# Mutating a minibinder against a GNAT-family N-acetylglutamate synthase

The target is a GNAT-family N-acetylglutamate synthase from Sphingobacteriaceae.

Target sequence: MEIIQLKSITETEALEIHSLSNQLGYANDFDSLLGRLKEIITLKDHTIFVAKADDKIVGWLHCLVCMRVESPLFVEVTGLVVDENVRGKQIGKKLIEASKSWSQDRDISIMRIRCNVLRTESHKFYKALGFSSSKEQKVFELSL

Starting binder, the first baseline: NRRISIMEAFRRVFGLDGGDANIMLNLLEAASAEQLQAAIEVVRELDADEEDKQAVIEYLEALKAQR

All structures and outcomes described here are computed predictions, and none comes from an experiment.

## N26→M/A30→D

In the binder's helix 2, N26 rests against the target's L80, V82 and G92, and A30 against its K93. What happens when they become methionine and aspartate?

Result: Predicted affinity decreases, and the starting design remains the baseline. The mutant cannot be placed reliably on the target. Methionine may be too long for its site, but its effect cannot be separated from the aspartate's.

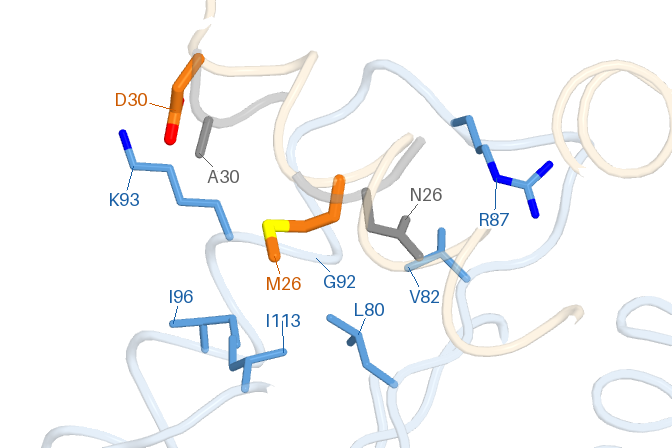
N26→M/A30→D, with old side chains in gray, new ones in orange and target residues, including L80, V82, G92 and K93, in blue. Here and below, any dashes link polar atoms that lie close in one sampled model; the text counts only contacts that most of the models share.

## D20→Q/E29→Y

Also in helix 2, D20 grazes the target's R114, C115, N116 and Y126, while E29 hydrogen-bonds to the target backbone at G88, Q90, I91 and G92. How do glutamine and tyrosine fare in their places?

Result: The pair comes out behind in the prediction, with no dependable bound arrangement. A carboxylate suits a run of backbone NH groups, so losing E29 is a plausible cause, though D20→Q may contribute.

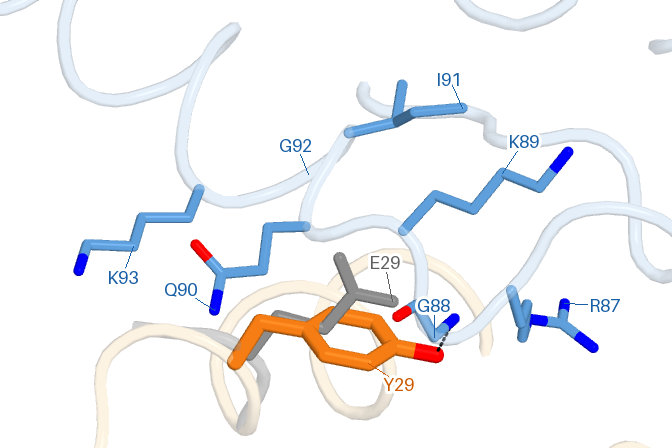
E29→Y beside the target stretch from R87 to K93.

## A31→M

A31, in the binder loop after helix 2, only brushes the target's L129. Does a longer, methionine side chain make a difference?

Result: The mutation is predicted to be neutral and is not kept. M31 settles against target L129, but binder L27 loses contact with target Y126, and the two changes may offset each other.

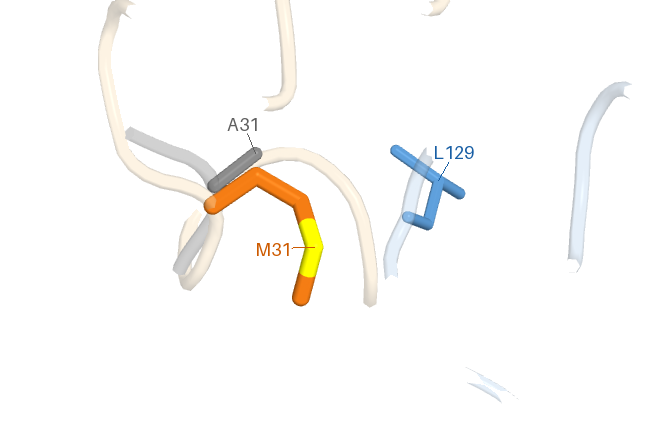
A31→M next to target L129.

## L27→F

L27 of helix 2 lies against the target's I113, Y126 and F131. How does this largely hydrophobic patch respond to phenylalanine?

Result: Predicted affinity increases, and L27→F joins the baseline. The ring keeps target I113 and F131 and trades Y126 for L80 and I96, while binder F14 gains a backbone hydrogen bond to target S122. The larger side chain probably fills the pocket more completely.

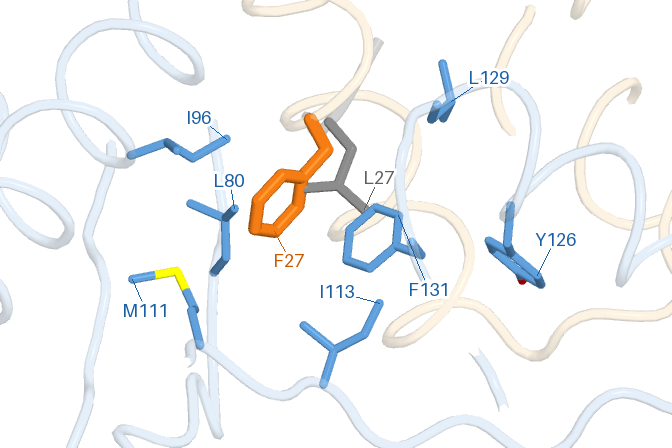
L27→F among target L80, I96, M111, I113, Y126 and F131.

## L16→M/N26→Y

The binder's loop residue L16 lightly touches target N116, V117 and Y126, and its N26 sits against target L80, V82 and G92. What follows from methionine at 16 and tyrosine at 26?

Result: Computed binding goes down sharply, and no trustworthy complex emerges. A ring at 26 may crowd the target surface, although this pair does not isolate that effect.

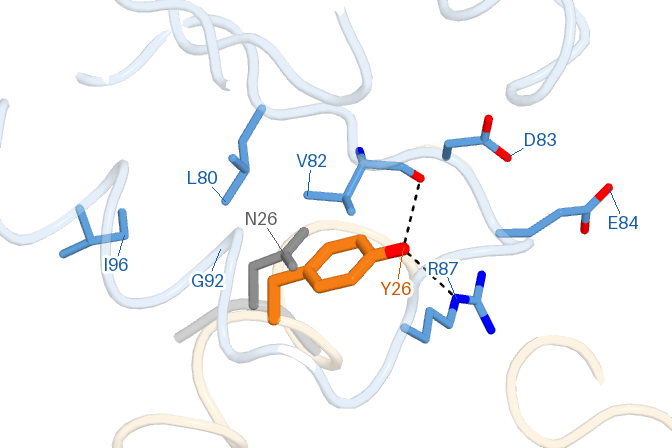
N26→Y with target L80, V82, R87, G92 and I96.

## M24→I

In the baseline, M24 of helix 2 leans on the target's Y126. Does it matter if this flexible chain becomes a branched isoleucine?

Result: Predicted affinity is essentially unchanged, so methionine stays. I24 retains target Y126 and also reaches I113, which suggests that either hydrophobic shape serves here.

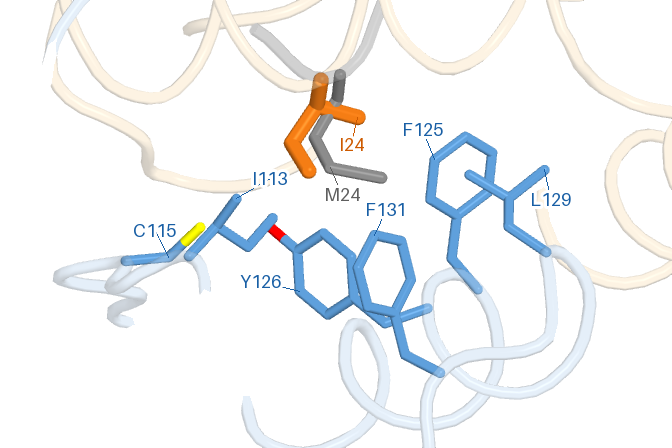
M24→I near target I113, F125 and Y126.

## E29→H/A48→R

Binder E29 now hydrogen-bonds to the target backbone at G88, I91, G92 and K93, while A48, in a binder loop, just reaches target R119. What do histidine and arginine do here?

Result: Together they are predicted to be strongly deleterious, and the binder's placement becomes uncertain. Histidine probably cannot reproduce the carboxylate's hydrogen bonds, and arginine may repel target R119. Either could account for the loss.

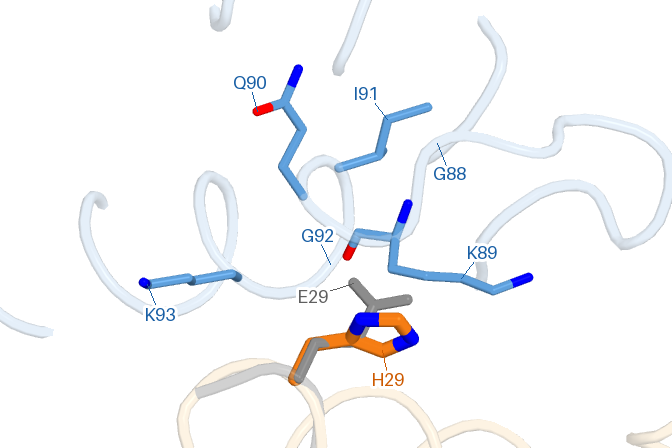
E29→H alongside target residues G88 through K93.

## A38→I

A38 in the binder's helix 3 makes only glancing contact with target A128. How does the bulkier isoleucine compare?

Result: The modelled interface deteriorates. No reliable bound structure is available to show why, but a β-branched residue may fit poorly here, and it favors a helix less than alanine does.

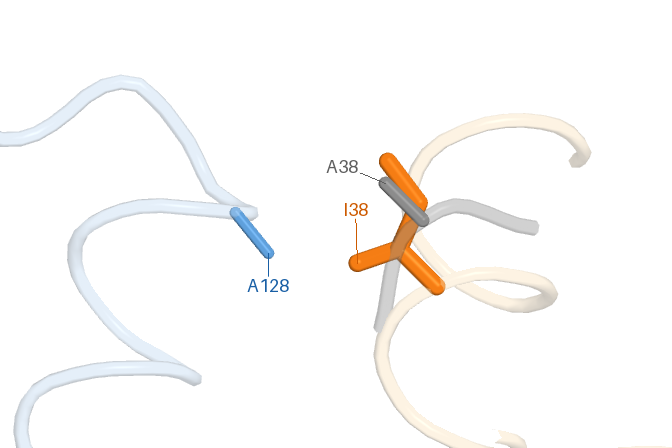
A38→I opposite target A128.

## D47→T

The binder's loop residue D47 uses its backbone to hydrogen-bond with target R119. What is the effect of threonine?

Result: Computed binding holds level, and D47 is retained. T47 makes the same bond, as seems reasonable for a contact formed by the main chain.

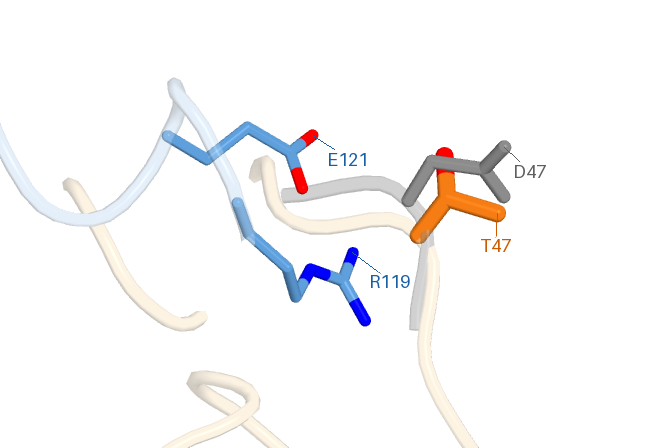
D47→T with target R119 and E121.

## N22→Y

N22 of helix 2 touches the target's L24 and hydrogen-bonds to the backbone of its V82. What happens with tyrosine instead?

Result: Predicted affinity decreases, and the mutant finds no well-defined position on the target. The short amide probably reaches the target backbone in a way that the much longer phenol cannot.

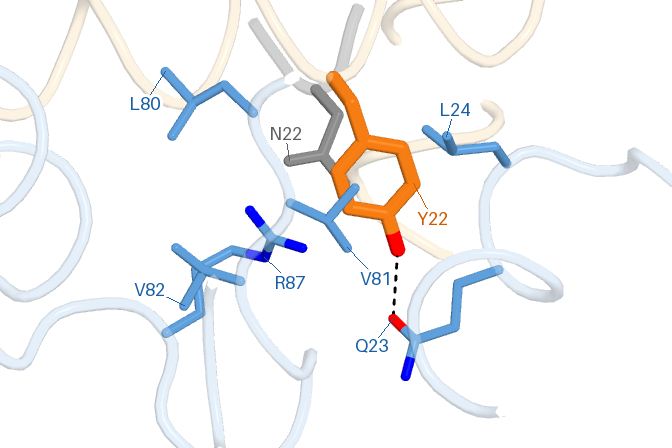
N22→Y amid target L24, L80, V81, V82 and R87.

## Q66→S

Q66, near the end of the binder's helix 4, skims target G88 and Q90. Does shortening it to serine change anything?

Result: The mutant ties with the baseline in the prediction and is set aside. S66 has no persistent contact with the target, implying that the glutamine contributes little.

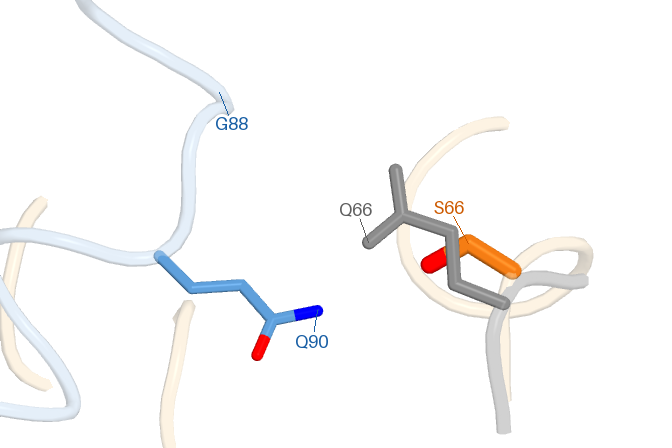
Q66→S near target G88 and Q90.

## N26→W

Binder N26, against target L80, V82 and G92, now changes on its own. What does tryptophan bring to this mostly nonpolar site?

Result: Computed binding goes down, with no convincing docked structure. This time the loss belongs to position 26 alone, supporting the inference that methionine and tyrosine are also short of room there.

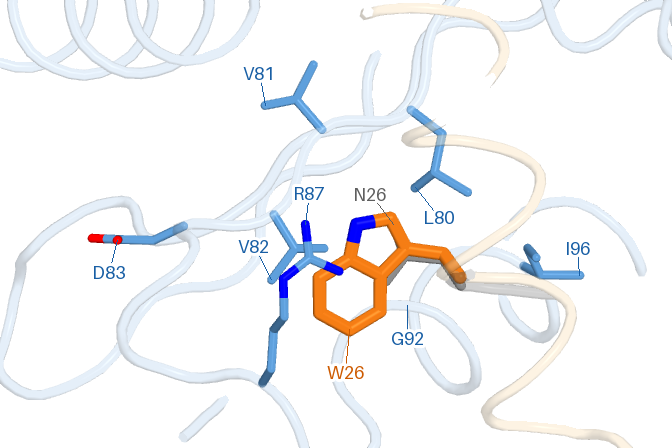
N26→W with target L80, V82, R87, G92 and I96.

## Q66→M

The baseline still carries Q66, in faint contact with target G88 and Q90. How does methionine, similar in length but nonpolar, perform?

Result: It is predicted to be neutral and is not adopted. M66 brushes the same target residues. With glutamine, serine and methionine about equal, this position appears peripheral.

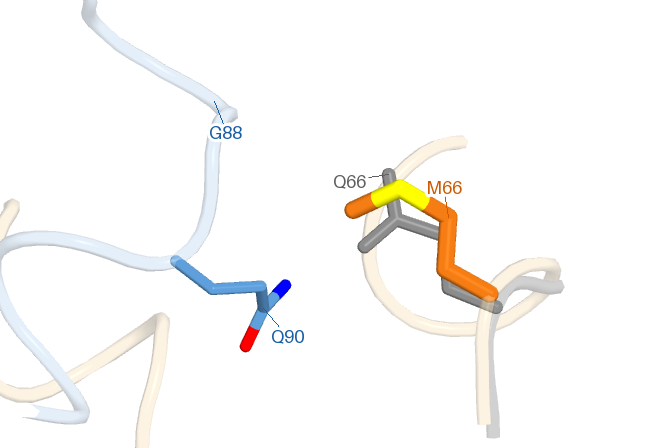
Q66→M beside target G88 and Q90.

## L46→F

L46, in the binder loop after helix 3, rests on target E121. What comes of exchanging it for phenylalanine?

Result: The mutant comes out ahead in the prediction, so the baseline now carries L27→F/L46→F. F46 still lies on target E121. Elsewhere, binder F10 leaves target F125, and the hydrogen bonds from binder F14 to target S122 and from binder E29 to target K93 disappear. These contacts do not explain the gain.

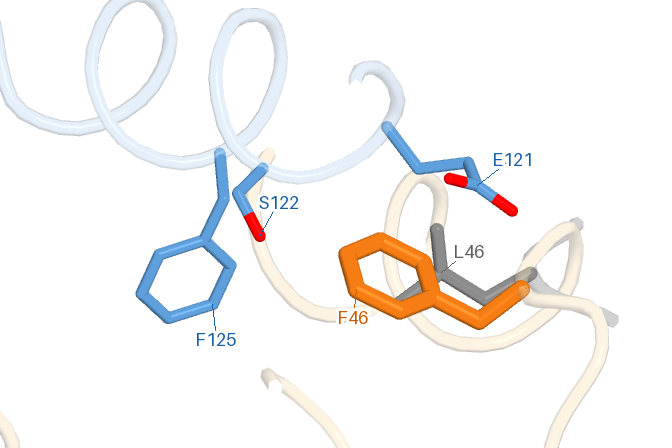
L46→F by target E121, S122 and F125.

## F14→M

F14 in the binder's helix 1 presses against target S122 and F125. How does the design respond to methionine there?

Result: Predicted affinity decreases steeply. M14 keeps both contacts and adds a backbone hydrogen bond to target S122, while binder F10, G19 and I23 pick up target F125, Y26 and L80, respectively. However, binder E29 loses its bonds to the target backbone at I91 and G92. The rigid ring may help seat the whole binder, a role that extra contacts seem not to replace.

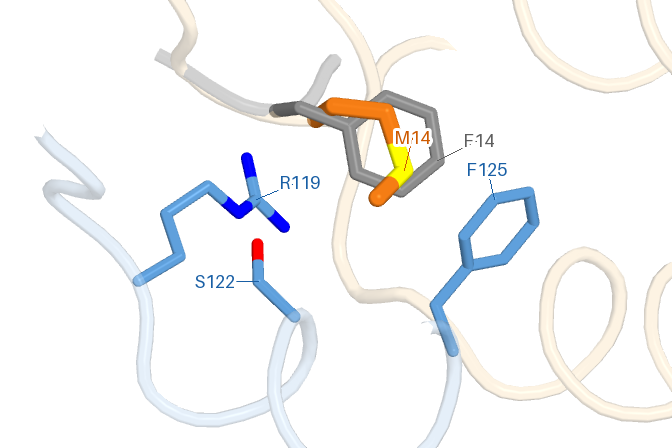
F14→M with target R119, S122 and F125.

## L25→D

L25 of helix 2 lies along the target's R87. What if a negatively charged aspartate faces that arginine?

Result: The modelled interface deteriorates badly, leaving no reliable binding mode. Leucine probably covers the nonpolar stem of the arginine, whereas aspartate may be too short to pair with its charged tip and is also a poorer helix former.

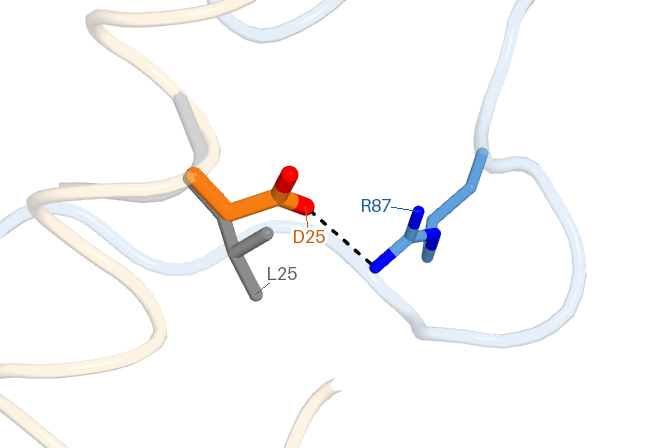
L25→D facing target R87.

## G18→A/N26→A

In helix 2, G18 hardly meets target L24, and N26 contacts target L80, V82 and G92. What does alanine at both positions do?

Result: Computed binding goes up markedly, and both mutations enter the baseline. A18 rests on target L24, and A26 fits against target L80, G92 and I96. Binder N22 shifts from target L24 to L80 and V81 and gains a hydrogen bond to R87. Binder F27 gives up target L80, and binder E29 its bond to target G88.

A smaller residue at 26 may let the helix sit closer, and both alanines should favor helical structure. Neither is tested alone, so the credit belongs to the pair.

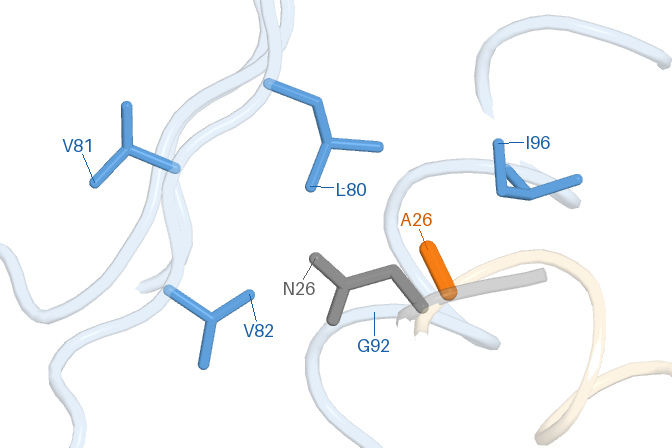
N26→A among target L80, V81, V82, G92 and I96.

## L16→E/A48→Q

In the binder's loops, L16 grazes target C115, N116 and Y126, and A48 grazes target R119. How do the polar glutamate and glutamine compare?

Result: The mutant comes out far behind in the prediction. E16 hydrogen-bonds to target Y126, Q48 lies against target R119, and binder E29 gains a bond to target I91. Yet the bonds from binder N22 to target R87 and from binder D47 to target R119 vanish. Those losses, or the cost of partly burying a charge, may outweigh the gains, and neither mutation can be singled out.

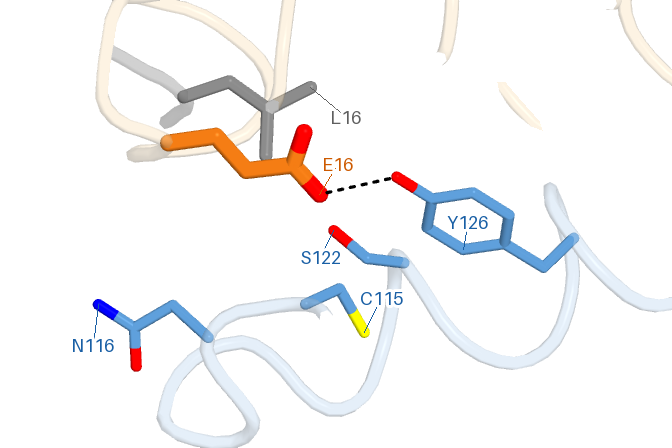
L16→E near target C115, N116, S122 and Y126.

## A26→W

Binder A26 sits against target L80, G92 and I96. How does tryptophan fare at this position in the updated baseline?

Result: The mutation is predicted to be strongly deleterious, and the complex is no longer well defined. As with the earlier large residues at 26, crowding is the likely reason.

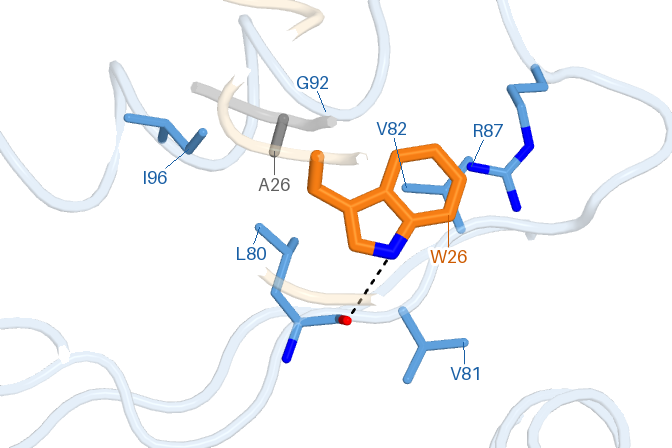
A26→W with target L80, V82, R87, G92 and I96.

## G18→A/N26→A/L27→F/L46→F

The best design overall carries these four mutations. It comes out far ahead of the start in the prediction, and its interface is modelled with confidence.

Final sequence: NRRISIMEAFRRVFGLDAGDANIMLAFLEAASAEQLQAAIEVVREFDADEEDKQAVIEYLEALKAQR

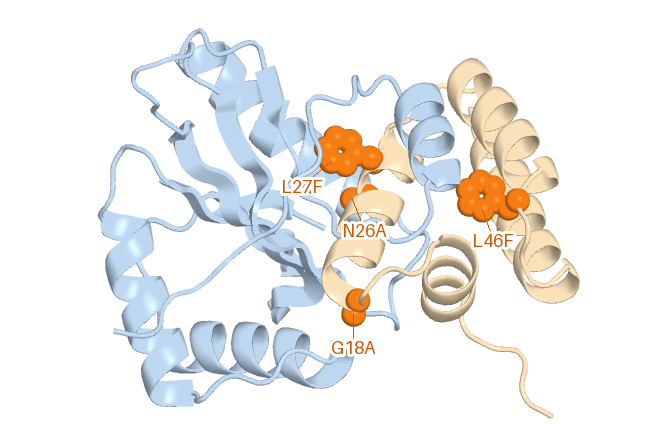
The final complex, with the target in pale blue, the binder in pale orange and the side chains of G18→A/N26→A/L27→F/L46→F as orange spheres.

## What this target wants from a binder

The predictions favor a closely seated helix 2. Alanines at binder positions 18 and 26 work well together, and phenylalanine at 27 suits the pocket formed by target I96, M111, I113 and F131. Two polar binder residues appear to anchor the helix to the target backbone: the short amide of N22 at V82, and the carboxylate of E29 around G92. Facing target R87, leucine at 25 is much preferred to aspartate.

Binder F14, M24, L28, A39, V42 and V43 form a nonpolar cluster around target F125. Phenylalanine is favored over methionine at binder position 14 and over leucine at 46, while positions 24, 31, 47 and 66 tolerate the substitutions tried.

The predictions argue against bulky side chains at binder positions 22 and 26, and against isoleucine at 38. Replacing E29, or putting polar residues at 16 and 48, also looks unfavorable, though that evidence comes only from double mutants. Added contacts alone do not raise predicted affinity, and they seem least useful when the binder's existing hydrogen bonds are lost in exchange.